Side-chain replacements in a minibinder against the acetolactate synthase small subunit

Target, a bacterial acetolactate synthase small subunit: MKQTLILFMQDEPGVLNRISSLVRRRNFNIESIVAGRTEINGITRMTLVVNEPNEAKRVNIYNNLKRLVDVFDVVDATKENCHVREHVLMKISLKPDEIHEIEKLVLGGNCKILDQDPKCMILEISGDESTVEENINILSKFEVLELLRSGKMAMISGDQERNKPFLTRSEP

Starting binder, 65 residues: PPSGRVDRTFAFRLGGKLYDLLDELFRAWERVMRALHRNPADYEAVREFHREVAEIQRKADERNQ

Modelled complex:
């Protein structure tokens, strides 16, 4: 089962070393990391996707991350009402008689042709996890020349306090 | 680029337990963080960081095939 965690941490040297040490020590199976600045200076937001089938270990992952120095908060978005998005570019090889199959997918609304020449086509897919995986699977029946994925980002629905709990708490 | 703020956003797809590459990634992040601490508009440090991330991702993709 995939666990989606949103970490808010101090934008200081050393914090990621502590995360790396924890990940190695606990043998986490990390699928993806997306990290960057927030709307607040000095705060880094990280979406961490962990593939861990054991529920007790998923709870332990959450608890251990939450105790790290300079990690202000960890939000487990796995069971929350959240929006997960990924952006994908695929370059596929196709024959002239296969073009109509791609046009059907474009009419379905989940992918967009970005570039086309006689032998290949670049497609954009964006959406939630199931949409992205379904379209990648469909397009993989063609020869895939290049695949680029942005990684998964998650944002919990609701007001600012649920998304940035450190704004309503005492500082750690 | 805006003064005092540079974009060090990154995405990384690990695909497994490639902890040596995760260490490389986080060391690269630490380097760019230290550079931006000294000079918040150090665009060269951010460009180098993104170059490093891309190379680390390429290594991860090769090992996961």
């Amino acid at each position: 089962m995939k666990q989606t965690l949103i970490l808010f941490m101090q934008d200081e040297p050393g914090v990621l070393n502590r995360i790396s040490s924890l990940v190695r020590r606990r043998n986490f199976n990390i699928e993806s990391i997306v990290a960057g600045r927030t709307e607040i200076n000095g705060i880094t937001r990280m979406t961490l996707v962990v593939n861990e089938p054991n529920e007790a270990k998923r709870v332990n992952i959450y608890n251990n991350l939450k105790r790290l120095v300079d990690v202000f908060d960890v939000v487990d978005a796995t069971k929350e009402n959240c929006h997960v998005r990924e952006h994908v570019l695929m370059k596929i090889s196709l024959k002239p008689d296969e073009i109509h199959e791609i046009e059907k997918l474009v009419l379905g609304g989940n992918c967009k042709i970005l570039d086309q020449d006689p032998k290949c086509m670049i497609l954009e897919i964006s959406g939630d996890e199931s949409t992205v995986e379904e379209n990648i699977n469909i397009l993989s029946k063609f020869e895939v020349l290049e695949l680029l994925r942005s990684g998964k980002m998650a944002m919990i629905s609701g007001d600012q306090e649920r998304n940035k709990p450190f704004l309503t708490r005492s500082e750690p | 680029p805006p003064s005092g703020r540079v974009d060090r956003t990154f995405a990384f797809r690990l695909g497994g337990k490639l902890y040596d590459l995760l260490d490389e990634l986080f060391r690269a992040w630490e380097r760019v963080m230290r550079a931006l601490h000294r000079n918040p508009a150090d665009y060269e440090a951010v460009r180098e960081f993104h170059r490093e991330v891309a190379e680390i991702q390429r290594k991860a993709d090769e090992r996961n095939q």

The site comprised a target strand and an adjacent helical surface. Binder F10, F12 and L14 formed backbone hydrogen bonds with target A35, I33 and E31, while the binder's first helix laid Y19, L22, F26 and W29 across target L16, I19, S20, V23 and R24. All structures and effects on binding were computed, so they are presumably reasonable estimates rather than measurements.

The first candidate carried G15->K, at a loop glycine that grazed target I30 and E31. Predicted binding was unchanged, and the starting design was retained. The lysine found no lasting partner, which may explain why its charge added nothing.

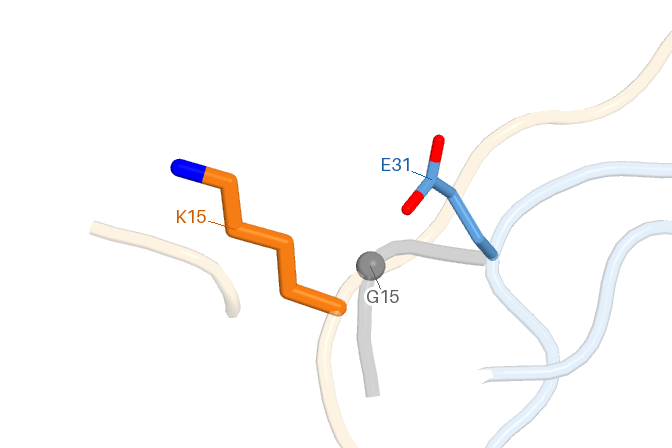
G15->K near target E31, with the old residue in gray, the new one in orange and target residues in blue. Here and below, any dashes link polar atoms that lie close in one sampled model; a bond that most other predictions lack is treated as absent in the text.

F12->W enlarged a binder strand residue whose backbone paired with target I33. The candidate was inferior by the score and could not be placed reliably on the target. The bulkier ring may have disturbed packing around the strand, though the backbone contact alone did not explain this.

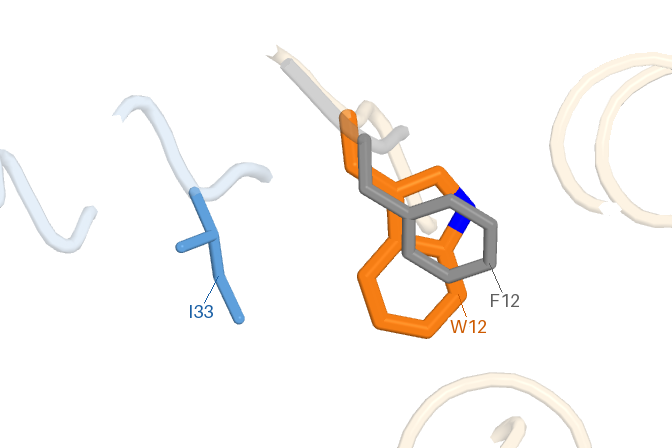
F12->W beside target I33.

V6->A shortened a loop residue that had no persistent contact with the target. Predicted affinity increased, and this became the best design so far. The alanine also stayed off the target, but binder G15 gained a backbone hydrogen bond with target I30, suggesting an indirect effect.

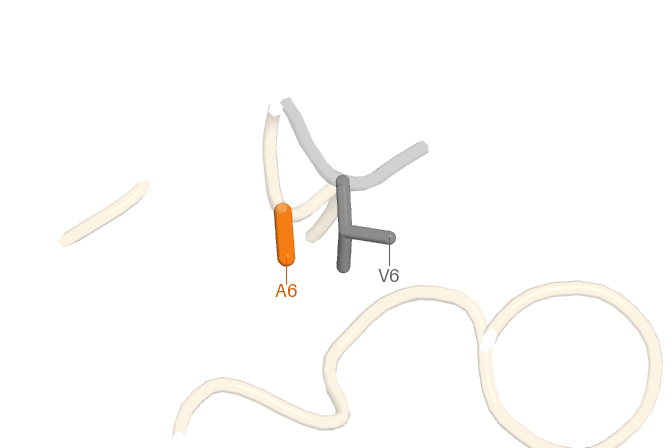
V6->A, with no target residue near enough to show.

F26->Y added a hydroxyl to a first-helix ring nestled among target L16, I19, S20, I33 and M46. Predicted affinity fell sharply, and no dependable binding arrangement emerged. This largely nonpolar pocket probably could not compensate for burying a polar group.

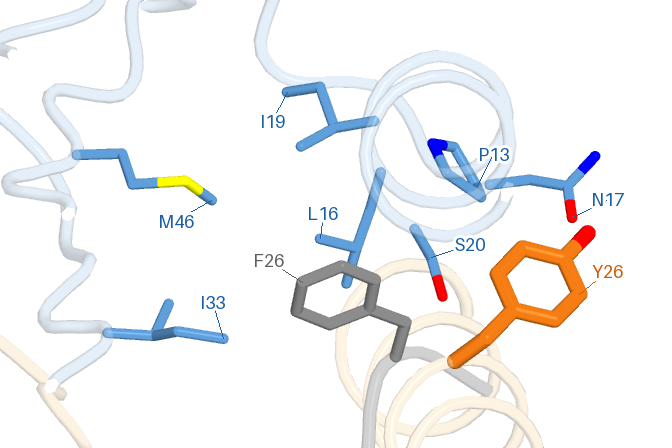
F26->Y among target L16, I19, S20, I33 and M46.

S3->D placed an acid at a loop position where serine had not engaged the target. Predicted binding was improved, and the replacement was carried forward. The aspartate formed a salt bridge with target R37, plausibly offsetting repulsion between that arginine and binder R5.

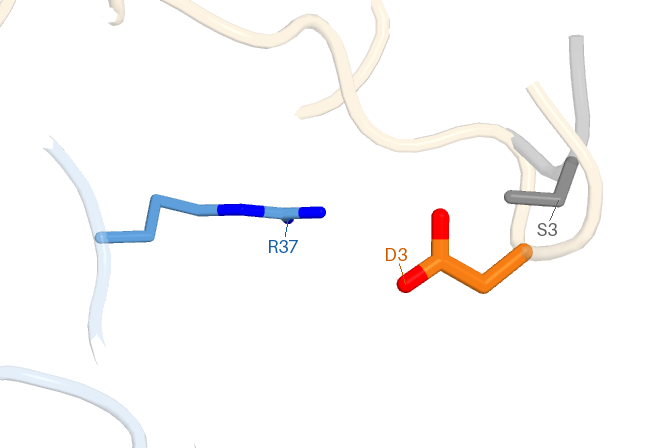
S3->D with target R37.

L18->H exchanged a loop leucine that lacked a regular target partner. The candidate was superior by the score and became the best design so far. Histidine made no steady contact either, so the interface offered no explanation.

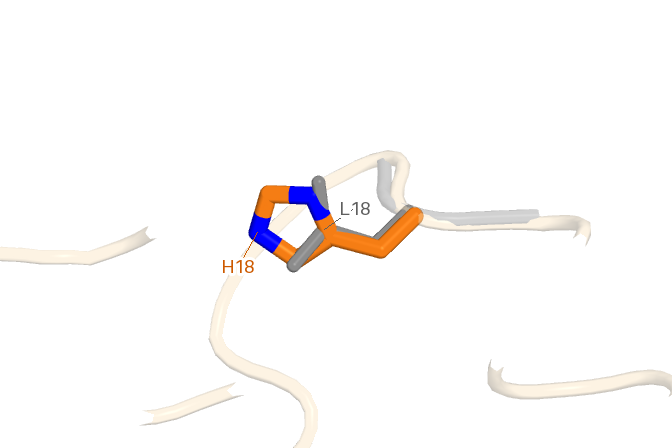
L18->H, with no target residue within drawing range.

R5->V/R8->L removed two loop arginines. Binder R5 had hydrogen-bonded to target N41 while lying near the like-charged R37, and binder R8 had formed a salt bridge with target D11. Predicted affinity held level, and the pair was not adopted. Valine only brushed target R37, leucine skimmed A35 through R37, and binder D3 lost its salt bridge. Relief of repulsion and added packing by binder W29 may have balanced the lost interactions.

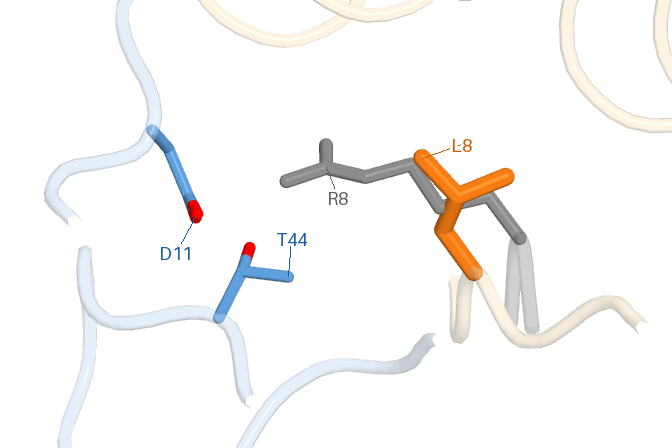
R8->L, one of the paired replacements, with target D11 and T44.

E30->A/R63->A altered both binder helices. E30 had rested on target P13 and hydrogen-bonded to the backbone of G14, whereas R63 had no stable target contact. Predicted affinity rose, and both replacements were kept. A30 still met P13, and although binder F26 lost contact with target M46, polar interactions appeared elsewhere: binder R8 hydrogen-bonded to target T44, and binder R13 and D20 formed salt bridges with target E86 and R24, respectively. The binder may have settled more favorably, but neither replacement could be credited alone.

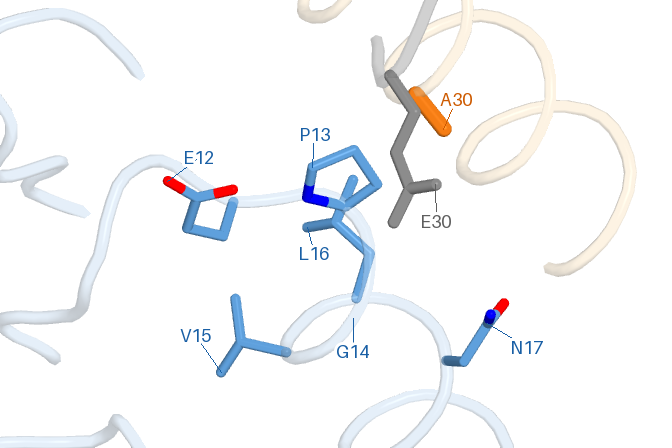
E30->A, one of the paired replacements, beside target E12 through N17.

F12->Y introduced a hydroxyl on the strand residue paired with target I33. Predicted binding was greatly reduced. The backbone hydrogen bond survived, while binder W29 lost contact with target M9. Together with the tryptophan result, this suggested that the space around position 12 tolerated little extra bulk or polarity.

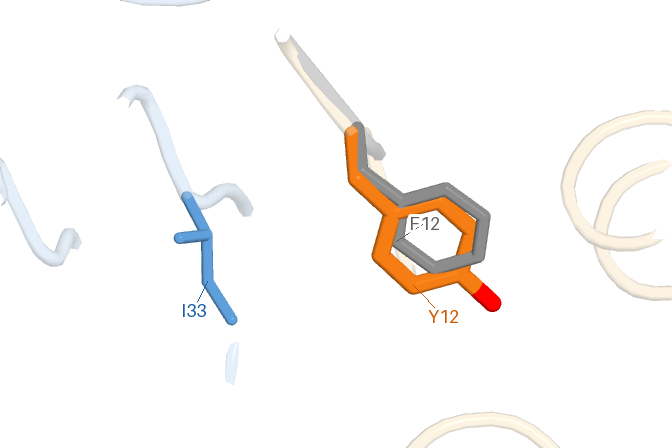
F12->Y next to target I33.

F12->L/H37->D combined a smaller side chain opposite target I33 with an acid in place of a first-helix histidine that had hydrogen-bonded to the backbone of target D11. Predicted affinity decreased. L12 maintained the strand pairing, but D37 lost touch with the target, and binder R5 and R8 lost their hydrogen bonds to target N41 and T44. Poorer packing by leucine or repulsion between D37 and target D11 could have contributed; the effects were not separated.

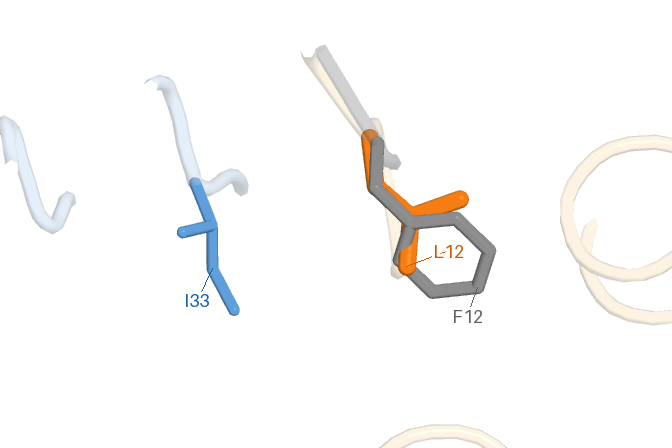
F12->L, one of the paired replacements, with target I33.

K17->I put a branched hydrocarbon in place of a loop lysine that lay along target N27 and N29. This candidate was inferior by the score to the best design so far. Isoleucine reached only N29, and was probably too short and nonpolar for this amide-lined surface.

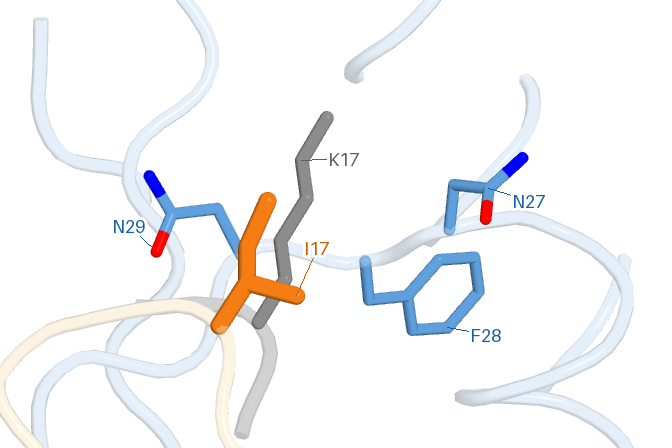
K17->I near target N27, F28 and N29.

K17->R replaced the same lysine, again beside target N27 and N29, with another long cation. Predicted binding was essentially unchanged, so lysine stayed. Arginine touched both asparagines and hydrogen-bonded to the side chain and backbone of N27, while binder R13 lost its salt bridge with target E86. Its reach apparently preserved the fit without a net gain.

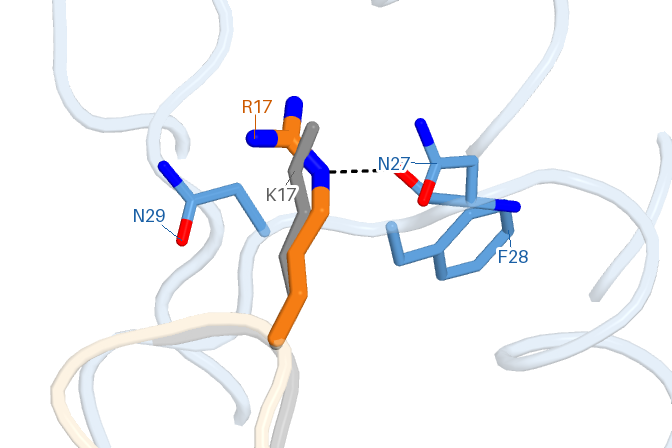
K17->R near target N27, F28 and N29.

L22->R brought a charge to a first-helix position that had leaned on target V23. Predicted affinity fell steeply, and the binder's placement became uncertain. A long, charged side chain was likely incompatible with the hydrophobic packing there.

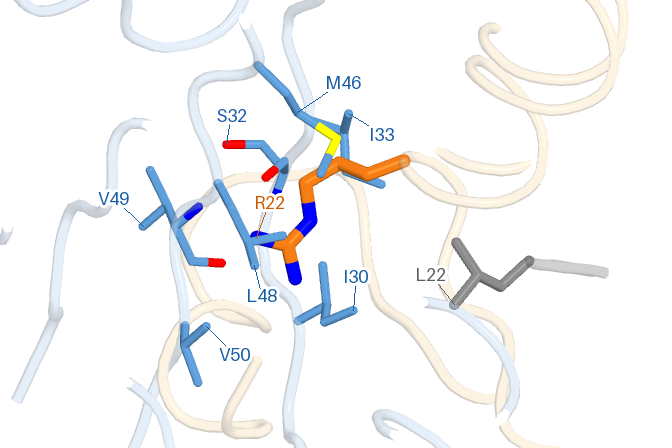
L22->R, overlaid on the earlier design's pose, with target I30, S32, I33, M46 and L48 through V50.

M33->L changed a first-helix methionine that spanned target D11, E12, P13 and L16. The candidate was about equal by the score and was not carried forward. Leucine touched only D11 and E12, suggesting that methionine's further reach contributed little.

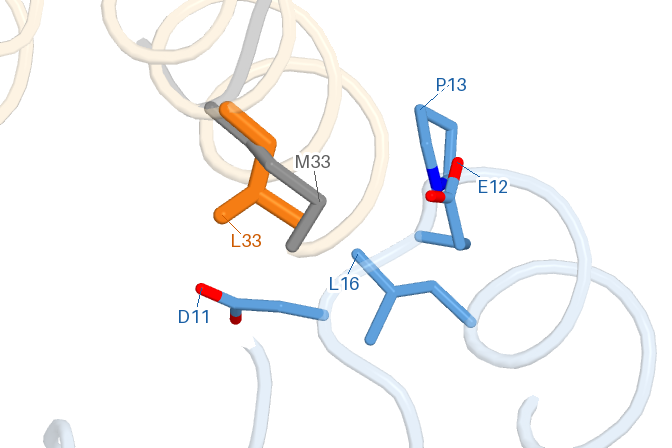
M33->L with target D11, E12, P13 and L16.

W29->F reduced a first-helix ring that covered target M9, L16, A35, T44 and M46. Predicted affinity stayed about the same, and tryptophan was retained. Phenylalanine kept L16 and A35, while binder L22 and F26 picked up target S20 and M46, respectively, perhaps compensating for the smaller ring.

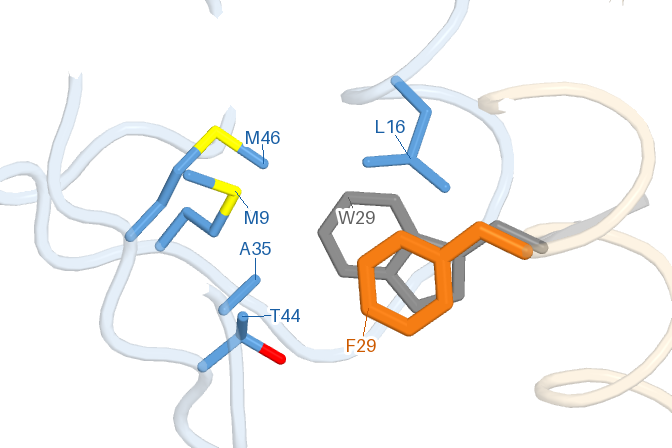
W29->F among target M9, L16, A35, T44 and M46.

R13->W replaced a strand arginine that formed a salt bridge with target E86 but also lay against the positively charged target R149. Predicted binding was unchanged, and arginine remained. Tryptophan settled against target E31, S32 and R149, so added packing and reduced repulsion may have offset the lost ion pair.

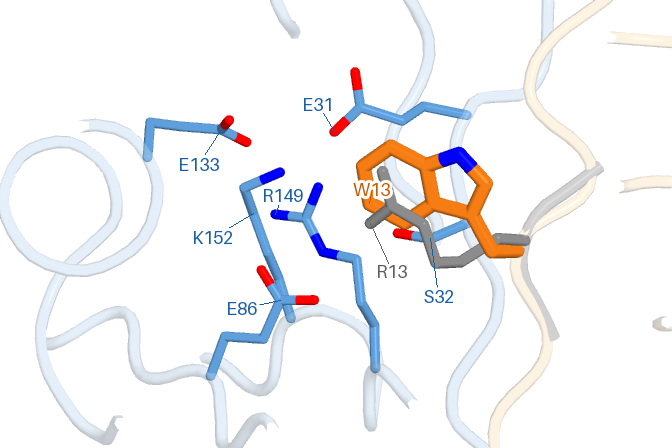
R13->W with target E31, S32, E86 and R149.

The best design overall carried S3->D/V6->A/L18->H/E30->A/R63->A. It was far superior to the starting binder by the score, and its interface was predicted with confidence.

Final binder: PPDGRADRTFAFRLGGKHYDLLDELFRAWARVMRALHRNPADYEAVREFHREVAEIQRKADEANQ

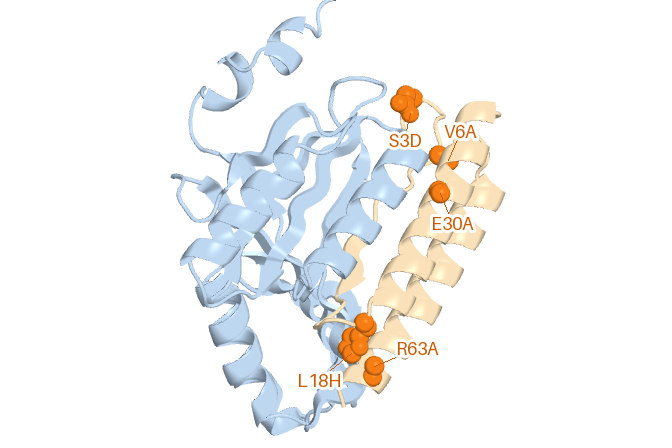
The final complex, with the target in pale blue, the binder in pale orange and side chains that differ from the start as orange spheres.

Overall, the predictions favored a binder whose residues 10 to 16 paired through their backbone with target I30 to A35, and whose first helix covered the neighboring nonpolar surface. They favored phenylalanine at binder positions 12 and 26 and leucine at 22. Position 29 accepted either tryptophan or phenylalanine, 33 either methionine or leucine, and 13 either arginine or tryptophan. Toward the edges, the preferred binder had an acid at 3 facing target R37 and a long, basic side chain at 17 along target N27 and N29. Alanine at 6, histidine at 18 and the alanine pair at 30 and 63 were also favored, for less evident reasons. The predictions argued against extra bulk or polarity at 12, a hydroxyl at 26, arginine at 22, isoleucine at 17, and leucine at 12 combined with aspartate at 37.